Substitutions in a minibinder against a Peniophora DUF6593 domain

The target was the DUF6593 domain-containing protein from Peniophora sp. CBMAI 1063.

Target sequence: MRFRLERRAVFQIDYIDIHSGHSEYTVTTRPATRSTTLEIVKHAGRRSEEIASVCFRELFPDTIELRDIKLATTVLSSSHTEGQYSEVVGERTKIKAKEYAHKEGKNTWTIHTPAAAVYTWTADGRELILRSEDDVEIAYIRPPRHEDDPGTGFATVFHIDDNVLEDIDQIVVSGVYLKYKVDHTGSAPSVENKYMPPAAISPSGWLQ

Starting binder sequence: QILTVTTAMFLDFAYDYRYENQDKLGLTKKEIKKIVKNEKKELEKASKKGEQLTFDVGGITFIVPPEQ

The two are predicted to dock like this:
């Protein structure tokens, strides 16, 4: 499965299957003063269903709210919740994001499947790469390149190996979370002024 | 297109759009963060004076009124 990420509105990004041309997921960003919420909607035929919601909070740990029963089953095995999970109803479950994608190092996170498989996300610059326990690349999120196929254009690509498609929702939700986290976090620029002399570049958002 | 948005909405889009179009714009991630940090400071100053600011990003004109 290979998606191109396409901005359809100011705060909406579609995950377009490059073979079918259909949007398989839509991510809506809802920025607020002290938090930002990502709403993740899955499209299946003519149905659309919010499967997860990611909340980045200024003063509190990040959270993920799971609305899909398969995703919730993966997490609720820990018994850290009040145990108000229902497989039949698809109960909403809110957890700390680090319990969903466990940070193992500065740029490394693990996710656990229901089948006890462990996959590892690694951030390298603008890329995120998901590997199996055998160090096999099974997914990636990659910015546009000159050598990209014409079918992707100059879009970010999210590729998932066909052999792990049974875990696709978990891979997509963790990828959406980590992409936003990596894109929006990092050290503030040093006051050493190595990049841009203050007097030389002061235009409104560009070169002034 | 003209949109009236909150400070948080503008800053999020201004960062995301520039980062998505980083190569086209010829900007590093660090430069984008600095530009957005300066826009944030301008918006904070304008809000304290009860003034609105206008920004052009991604072919969209953003009107950012003072925070309530």
């Amino acid at each position: 499965m290979r998606f191109r990420l396409e901005r359809r509105a100011v705060f909406q990004i579609d995950y377009i299957d490059i073979h079918s041309g259909h949007s398989e997921y839509t991510v809506t960003t809802r920025p607020a003063t002290r938090s930002t919420t990502l709403e993740i909607v899955k499209h299946a035929g003519r149905r659309s269903e919010e499967i997860a919601s990611v909340c980045f909070r200024e003063l509190f740990p990040d959270t993920i709210e799971l609305r899909d029963i398969k995703l919730a089953t993966t997490v609720l095995s820990s018994s850290h919740t009040e145990g108000q999970y229902s497989e039949v109803v698809g109960e909403r479950t809110k957890i700390k994001a680090k319990e969903y994608a466990h940070k193992e190092g500065k740029n490394t996170w693990t996710i656990h499947t229901p089948a006890a498989a462990v996959y590892t996300w690694t951030a390298d610059g603008r890329e995120l790469i998901l590997r199996s326990e055998d160090d096999v690349e099974i997914a990636y999120i990659r910015p546009p390149r000159h050598e990209d196929d014409p079918g992707t254009g100059f879009a970010t690509v999210f590729h998932i190996d066909d052999n792990v498609l049974e875990d696709i929702d978990q891979i997509v939700v963790s990828g959406v979370y980590l992409k936003y986290k990596v894109d929006h976090t990092g050290s503030a620029p040093s006051v050493e002024n190595k990049y841009m002399p203050p007097a030389a570049i002061s235009p409104s958002g560009w070169l002034q | 297109q003209i949109l009236t948005v909150t400070t948080a909405m503008f800053l999020d889009f201004a960062y995301d759009y520039r980062y998505e179009n980083q190569d086209k714009l010829g900007l590093t991630k660090k430069e984008i963060k600095k530009i957005v940090k300066n826009e944030k400071k301008e918006l904070e100053k304008a809000s304290k004076k009860g003034e609105q600011l206008t920004f052009d990003v991604g072919g969209i004109t953003f009107i950012v009124p003072p925070e309530q």

All structures and binding effects were computed rather than measured.

Round 1 changed binder Ala8 to Arg, Asp12 to Leu, Phe13 to Trp and Gln22 to Met, and ranked worse than the starting design. Arg8 gained hydrogen bonds around target Ala32 and Thr36, and Trp13 kept its predecessor's contacts. However, the binder shifted, and positions 12 and 22 lost their hydrogen bonds to target Tyr180 and Arg126, respectively. These losses may have outweighed the gains.

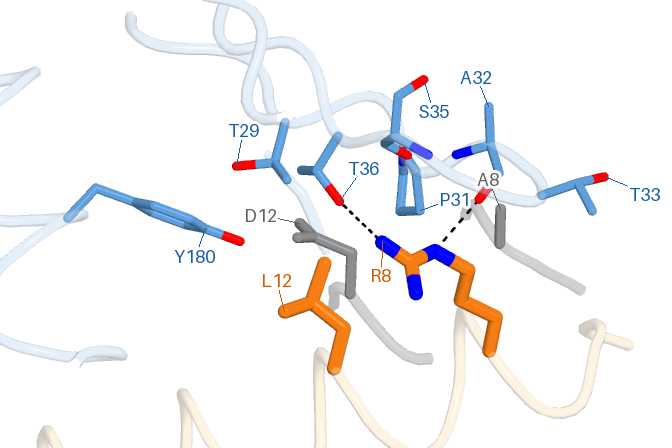
Asp12 to Leu and Ala8 to Arg near target Pro31, Ala32, Thr36 and Tyr180, with old side chains gray, new ones orange and target residues blue. Each close-up shows one of several predicted models, with close polar atoms joined by dashes; some don't hold up in repeat predictions, and the text doesn't count them.

In round 2, Glu20 to Lys and Asp23 to Asn were strongly disfavored by the calculation, which found no reliable binding mode. The original acids, both in the first helix, formed salt bridges with target Arg7 and Arg126, respectively. Reversing one charge and removing the other probably undid this pairing.

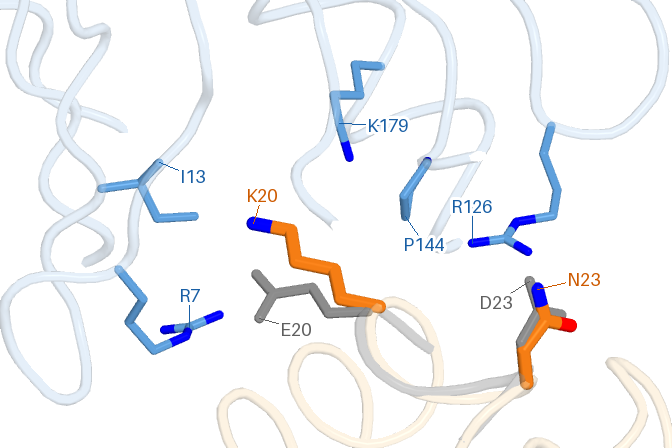
Glu20 to Lys and Asp23 to Asn, overlaid on the earlier pose near target Arg7 and Arg126.

Round 3 combined Phe13 to Ala, Asp23 to Phe, Lys29 to Glu and Glu31 to Thr, and ranked far worse. The binder could not be placed with confidence. Likely costs included the Asp23 salt bridge, the Phe13 ring's packing against the target, and Lys29's hydrogen bonds to the backbone of target Val182 and Asp183.

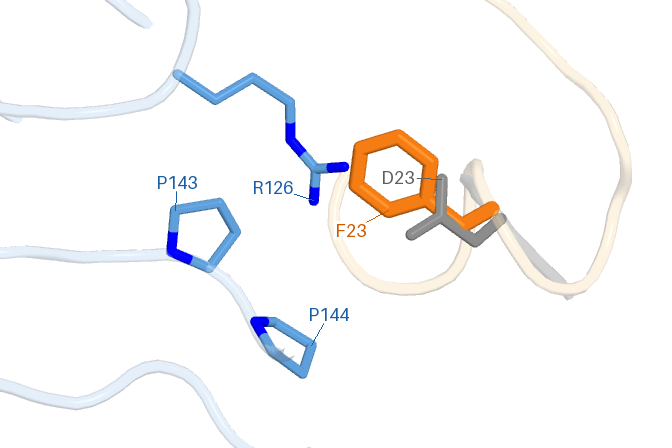
Asp23 to Phe, overlaid on the earlier pose near target Arg126 and Pro144.

Phe13 to Val and Glu31 to Phe, in round 4, were predicted to weaken binding greatly, leaving the pose uncertain. Phe13 had rested against target Arg7, Val10 and Phe11, and Glu31 against target Met196. Valine may be too short to replace the ring, although its effect was not isolated.

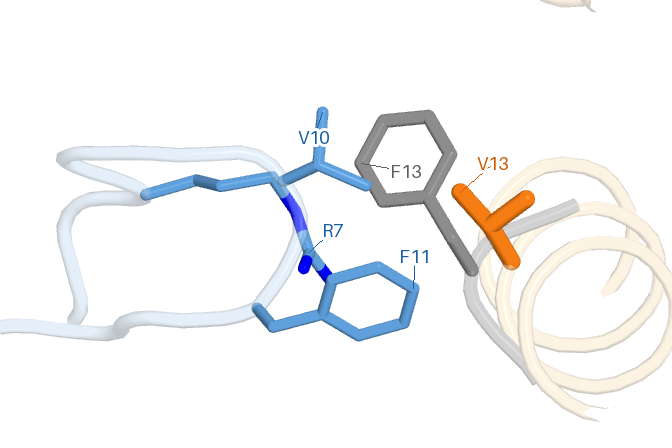
Phe13 to Val beside target Arg7, Val10 and Phe11.

Round 5 introduced Met9 to Trp, Tyr17 to Phe, Gln22 to Val and Asp23 to Leu, and ranked far worse. No dependable complex emerged. Neither valine nor leucine could preserve the polar bonds to target Arg126, and tryptophan may have been too bulky where Met9 met target Phe11.

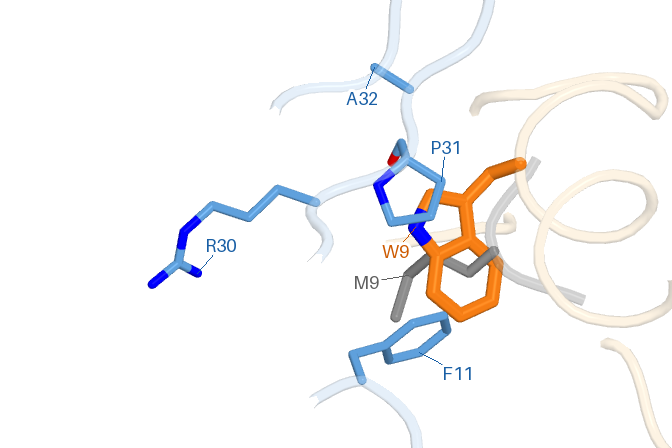
Met9 to Trp, overlaid on the earlier pose near target Phe11 and Pro31.

In round 6, Gln22 to Met and Glu31 to Gln were strongly favored by the calculation, and the variant became the running best. Met22 lay against target Arg126 without the former hydrogen bond, while Gln31 only grazed target Met196. Methionine can suit the nonpolar stem of an arginine, but these contacts do not explain so large a gain.

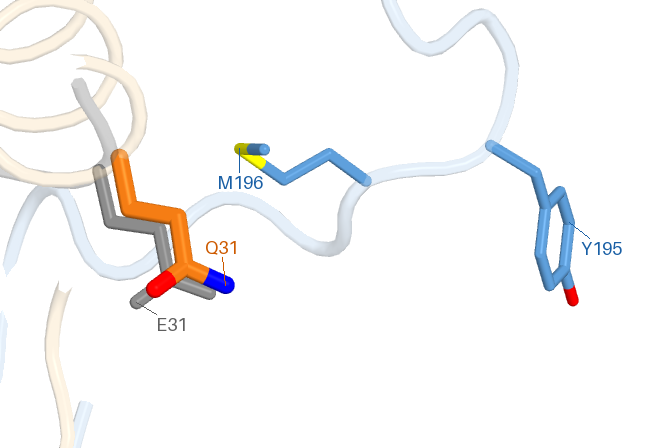
Glu31 to Gln beside target Tyr195 and Met196.

Met9 to Gln and Asn38 to Asp, in round 7, ranked worse than the running best. Gln9 retained contact with target Phe11 and also reached Pro31, whereas position 38 made no sustained contact before or after. A polar amide may suit those nonpolar rings less well than methionine.

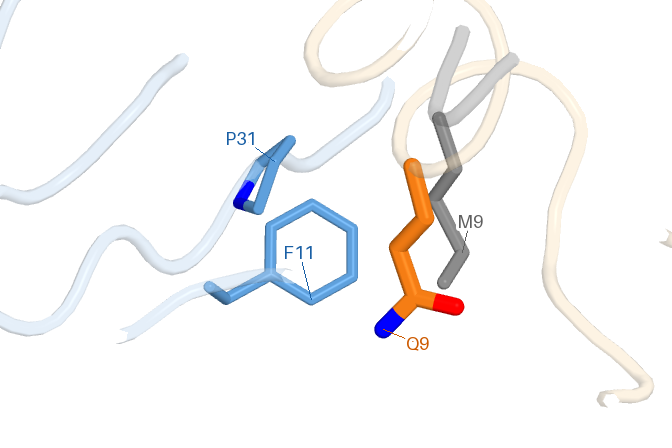
Met9 to Gln beside target Phe11 and Pro31.

Round 8 paired Tyr15 to His with Leu53 to Gln and was predicted to weaken binding substantially. His15 kept the hydrogen bond to the target Asp183 backbone and still touched target His184, but no longer packed against Asp183, and the binder moved. Position 53 made no lasting target contact, so glutamine there may instead have unsettled the binder's fold.

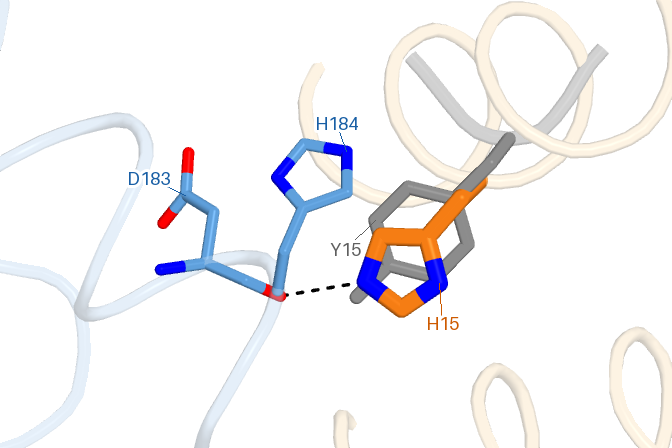
Tyr15 to His beside target Asp183 and His184.

In round 9, Asp12 to His, Asp16 to Glu, Met22 to Leu and Asn38 to Asp ranked far worse. The model gave no trustworthy pose. Asp12 and Asp16 had hydrogen-bonded to target Tyr180 and His184, respectively, so this polar patch may have been disturbed, but no single substitution could be blamed.

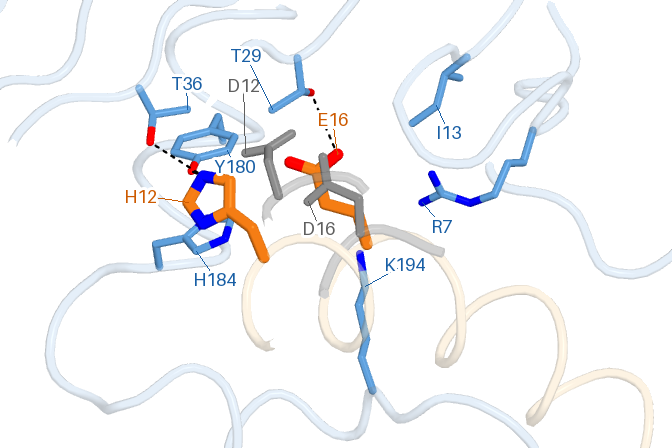
Asp12 to His and Asp16 to Glu near target Tyr180 and His184.

Round 10 brought Asp16 to Leu, Glu20 to Tyr, Lys30 to Pro and Lys34 to Arg, which the calculation strongly disfavored. The binding mode was unresolved. The acids that engaged target His184 and Arg7 were gone, and proline could have distorted the second helix where Lys30 had contacted target Pro189 and Val191.

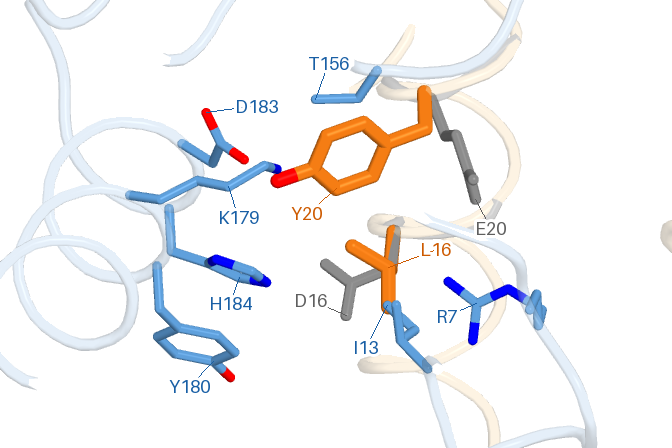
Glu20 to Tyr and Asp16 to Leu, overlaid on the earlier pose near target Arg7 and His184.

Leu25 to Met, Lys29 to Asp, Glu42 to Met and Asp56 to Tyr made up round 11 and ranked far worse, without a credible placement. Of these positions, only Lys29 had consistently touched the target, bonding to the backbone of Val182 and Thr185. A short carboxylate cannot replace lysine as a donor to backbone carbonyls, which may explain the result.

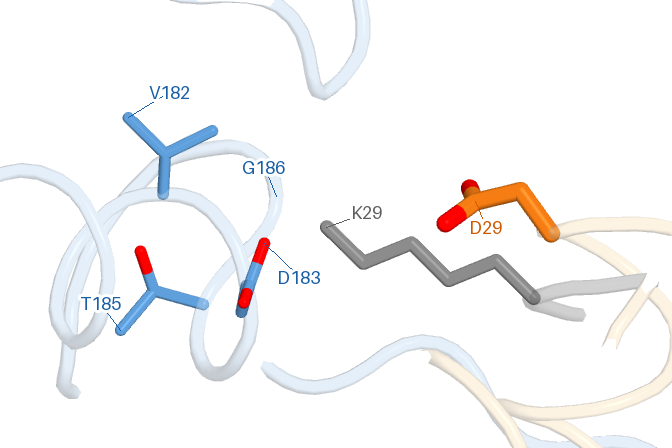
Lys29 to Asp near target Val182, Asp183 and Thr185.

In round 12, Ile35 to Met and Leu53 to Phe left the ranking essentially unchanged and were not retained. The pose moved, but neither position held a persistent target contact before or after, consistent with some tolerance for hydrophobic exchanges there.

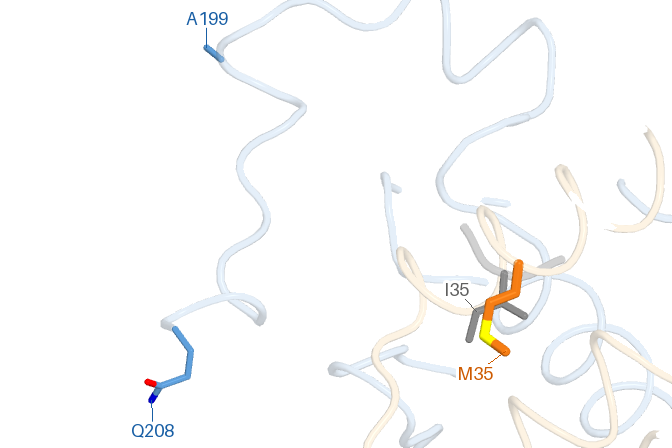
Ile35 to Met, shown with target Ala199 and Gln208.

Round 13 combined Tyr17 to Trp, Asp23 to Ala, Leu25 to Ala and Gln31 to His, and was predicted to weaken binding greatly. No convincing pose was found. Tyr17, Leu25 and Gln31 had made little or no target contact, leaving the loss of the Asp23 salt bridge to target Arg126 as a plausible cause.

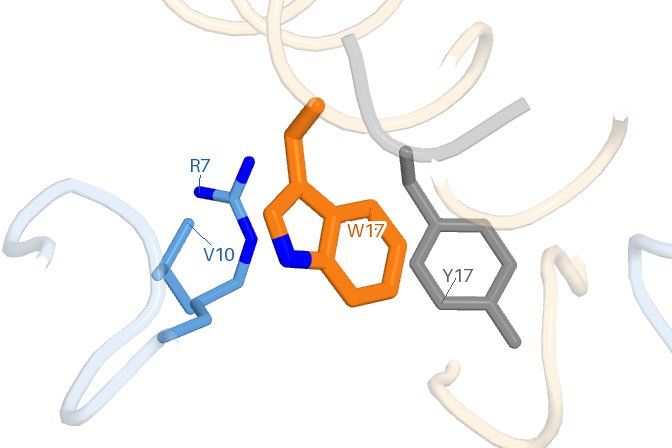
Tyr17 to Trp, overlaid on the earlier pose near target Arg7 and Val10.

Asn38 to Phe and Glu39 to Leu, in round 14, ranked far worse. Neither original residue had steadily engaged the target. Phe38 now met target Met196 and Ile201, Leu39 met target Trp206, and the binder shifted. The added hydrophobic contacts do not account for the decline.

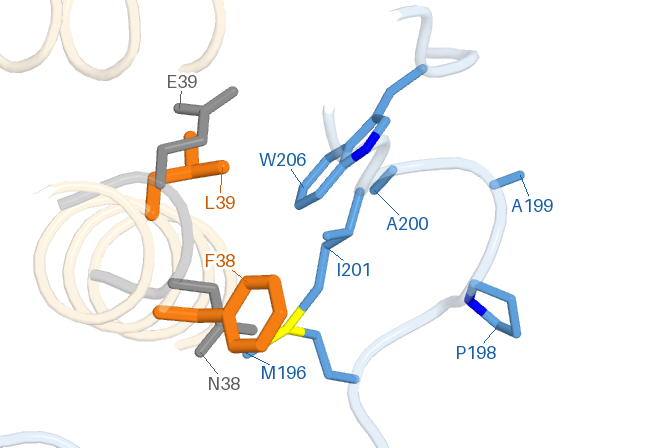
Asn38 to Phe and Glu39 to Leu near target Met196, Ile201 and Trp206.

In round 15, Ala8 to Glu, Phe13 to Glu, Leu25 to Met and Lys30 to Gln were strongly disfavored by the calculation. The binder's position was uncertain. Ala8 had packed against target Pro31 and Ala32, and Phe13 against target Val10 and Phe11, nonpolar surfaces that probably accommodate carboxylates poorly.

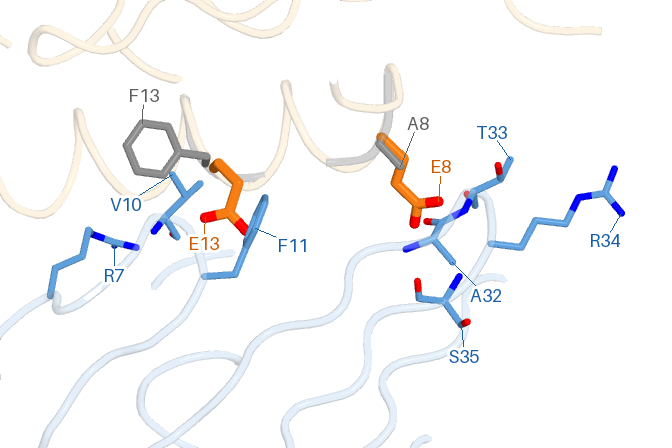
Phe13 to Glu and Ala8 to Glu, overlaid on the earlier pose near target Val10, Phe11 and Ala32.

Round 16 introduced Asp16 to Glu, Lys37 to Tyr, Asn38 to Asp and Glu42 to Ala, and ranked better, becoming the running best. In a shifted pose, Tyr37 packed against target Tyr195, Met196 and Pro197, where lysine had made no stable contact, and binder Lys34 also lay against Pro197. Glu16 kept the hydrogen bond to target His184 but approached the like charge of Asp183. Asp38 only brushed the target and Ala42 remained clear. The new aromatic packing may have driven the gain, though it was not tested alone.

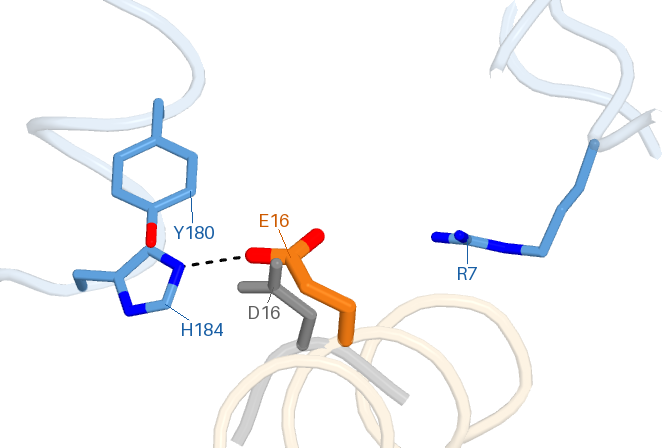
Asp16 to Glu near target Arg7, Tyr180 and His184.

Met9 to Lys, Asp12 to Asn, Tyr15 to Leu and Thr54 to Tyr, in round 17, were predicted to weaken binding sharply. No reliable arrangement emerged. Leu15 could not reproduce tyrosine's hydrogen bond to the target Asp183 backbone, and Lys9 put a charge where methionine had met target Phe11 and Pro31. Either could have contributed.

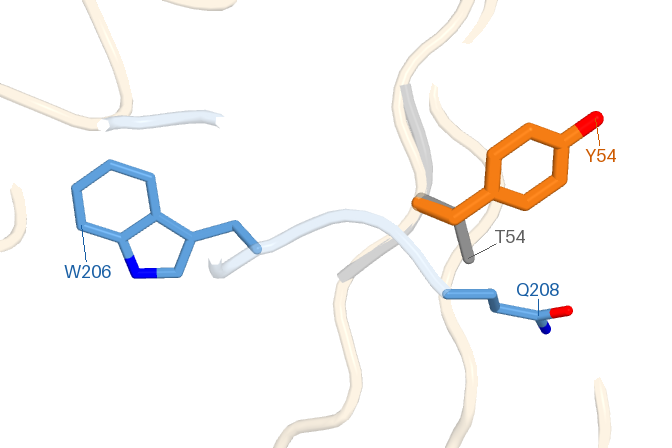
Thr54 to Tyr, overlaid on the earlier pose near target Trp206 and Gln208.

Round 18 changed Asp12 to Met, Met22 to Ile, Lys33 to Tyr and Phe55 to Tyr, and ranked far worse. Met12 reached target Phe11 and Thr36 but lost the hydrogen bond to Tyr180. Ile22 still touched target Arg126, but Tyr33 gave up lysine's bond to the target Thr185 backbone, and Tyr55 left target Trp206. The binder shifted and its Ala8 lost contact, suggesting cumulative damage.

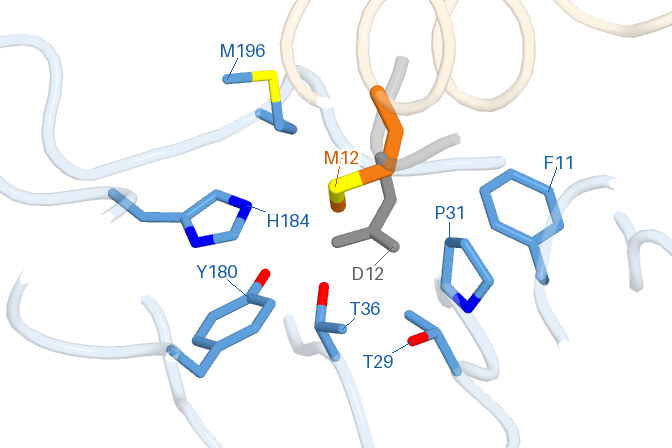
Asp12 to Met near target Phe11, Thr36 and Tyr180.

The best design overall carried the substitutions of rounds 6 and 16, ranked far better than the start and had a confidently predicted interface.

Final binder sequence: QILTVTTAMFLDFAYEYRYENMDKLGLTKKQIKKIVYDEKKALEKASKKGEQLTFDVGGITFIVPPEQ

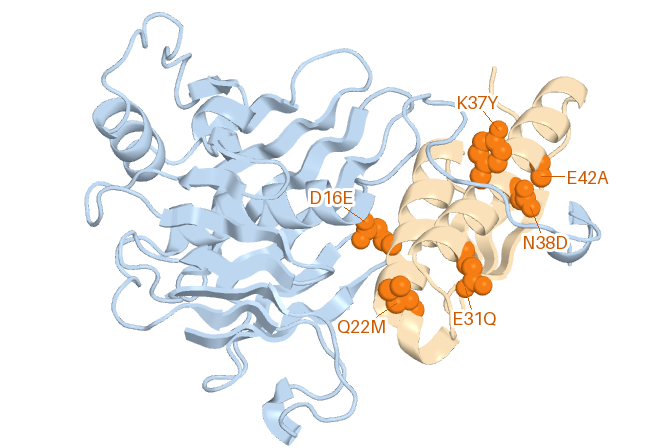
The final complex, with the target pale blue, the binder pale orange and side chains that differ from the start as orange spheres.

The predictions favor a first helix that covers target Val10, Phe11 and Pro31 with nonpolar side chains, namely Ala8, Met9 and Phe13. They also favor acids at binder positions 12, 16, 20 and 23, facing target Tyr180, His184, Arg7 and Arg126, respectively, with Tyr15 against target Asp183 and Met22 against Arg126. In the second helix, the preferred design used Lys29, Lys33 and Lys34 to bond to the target backbone and the Tyr37 ring to cover target Tyr195 to Pro197, while binder Phe55 met target Trp206.

The calculations argue against removing those acids, placing small or charged residues at position 13, making position 29 acidic, or adding hydrophobic bulk at 38 and 39 together. Because every round combined substitutions, these preferences remain inferences about individual positions.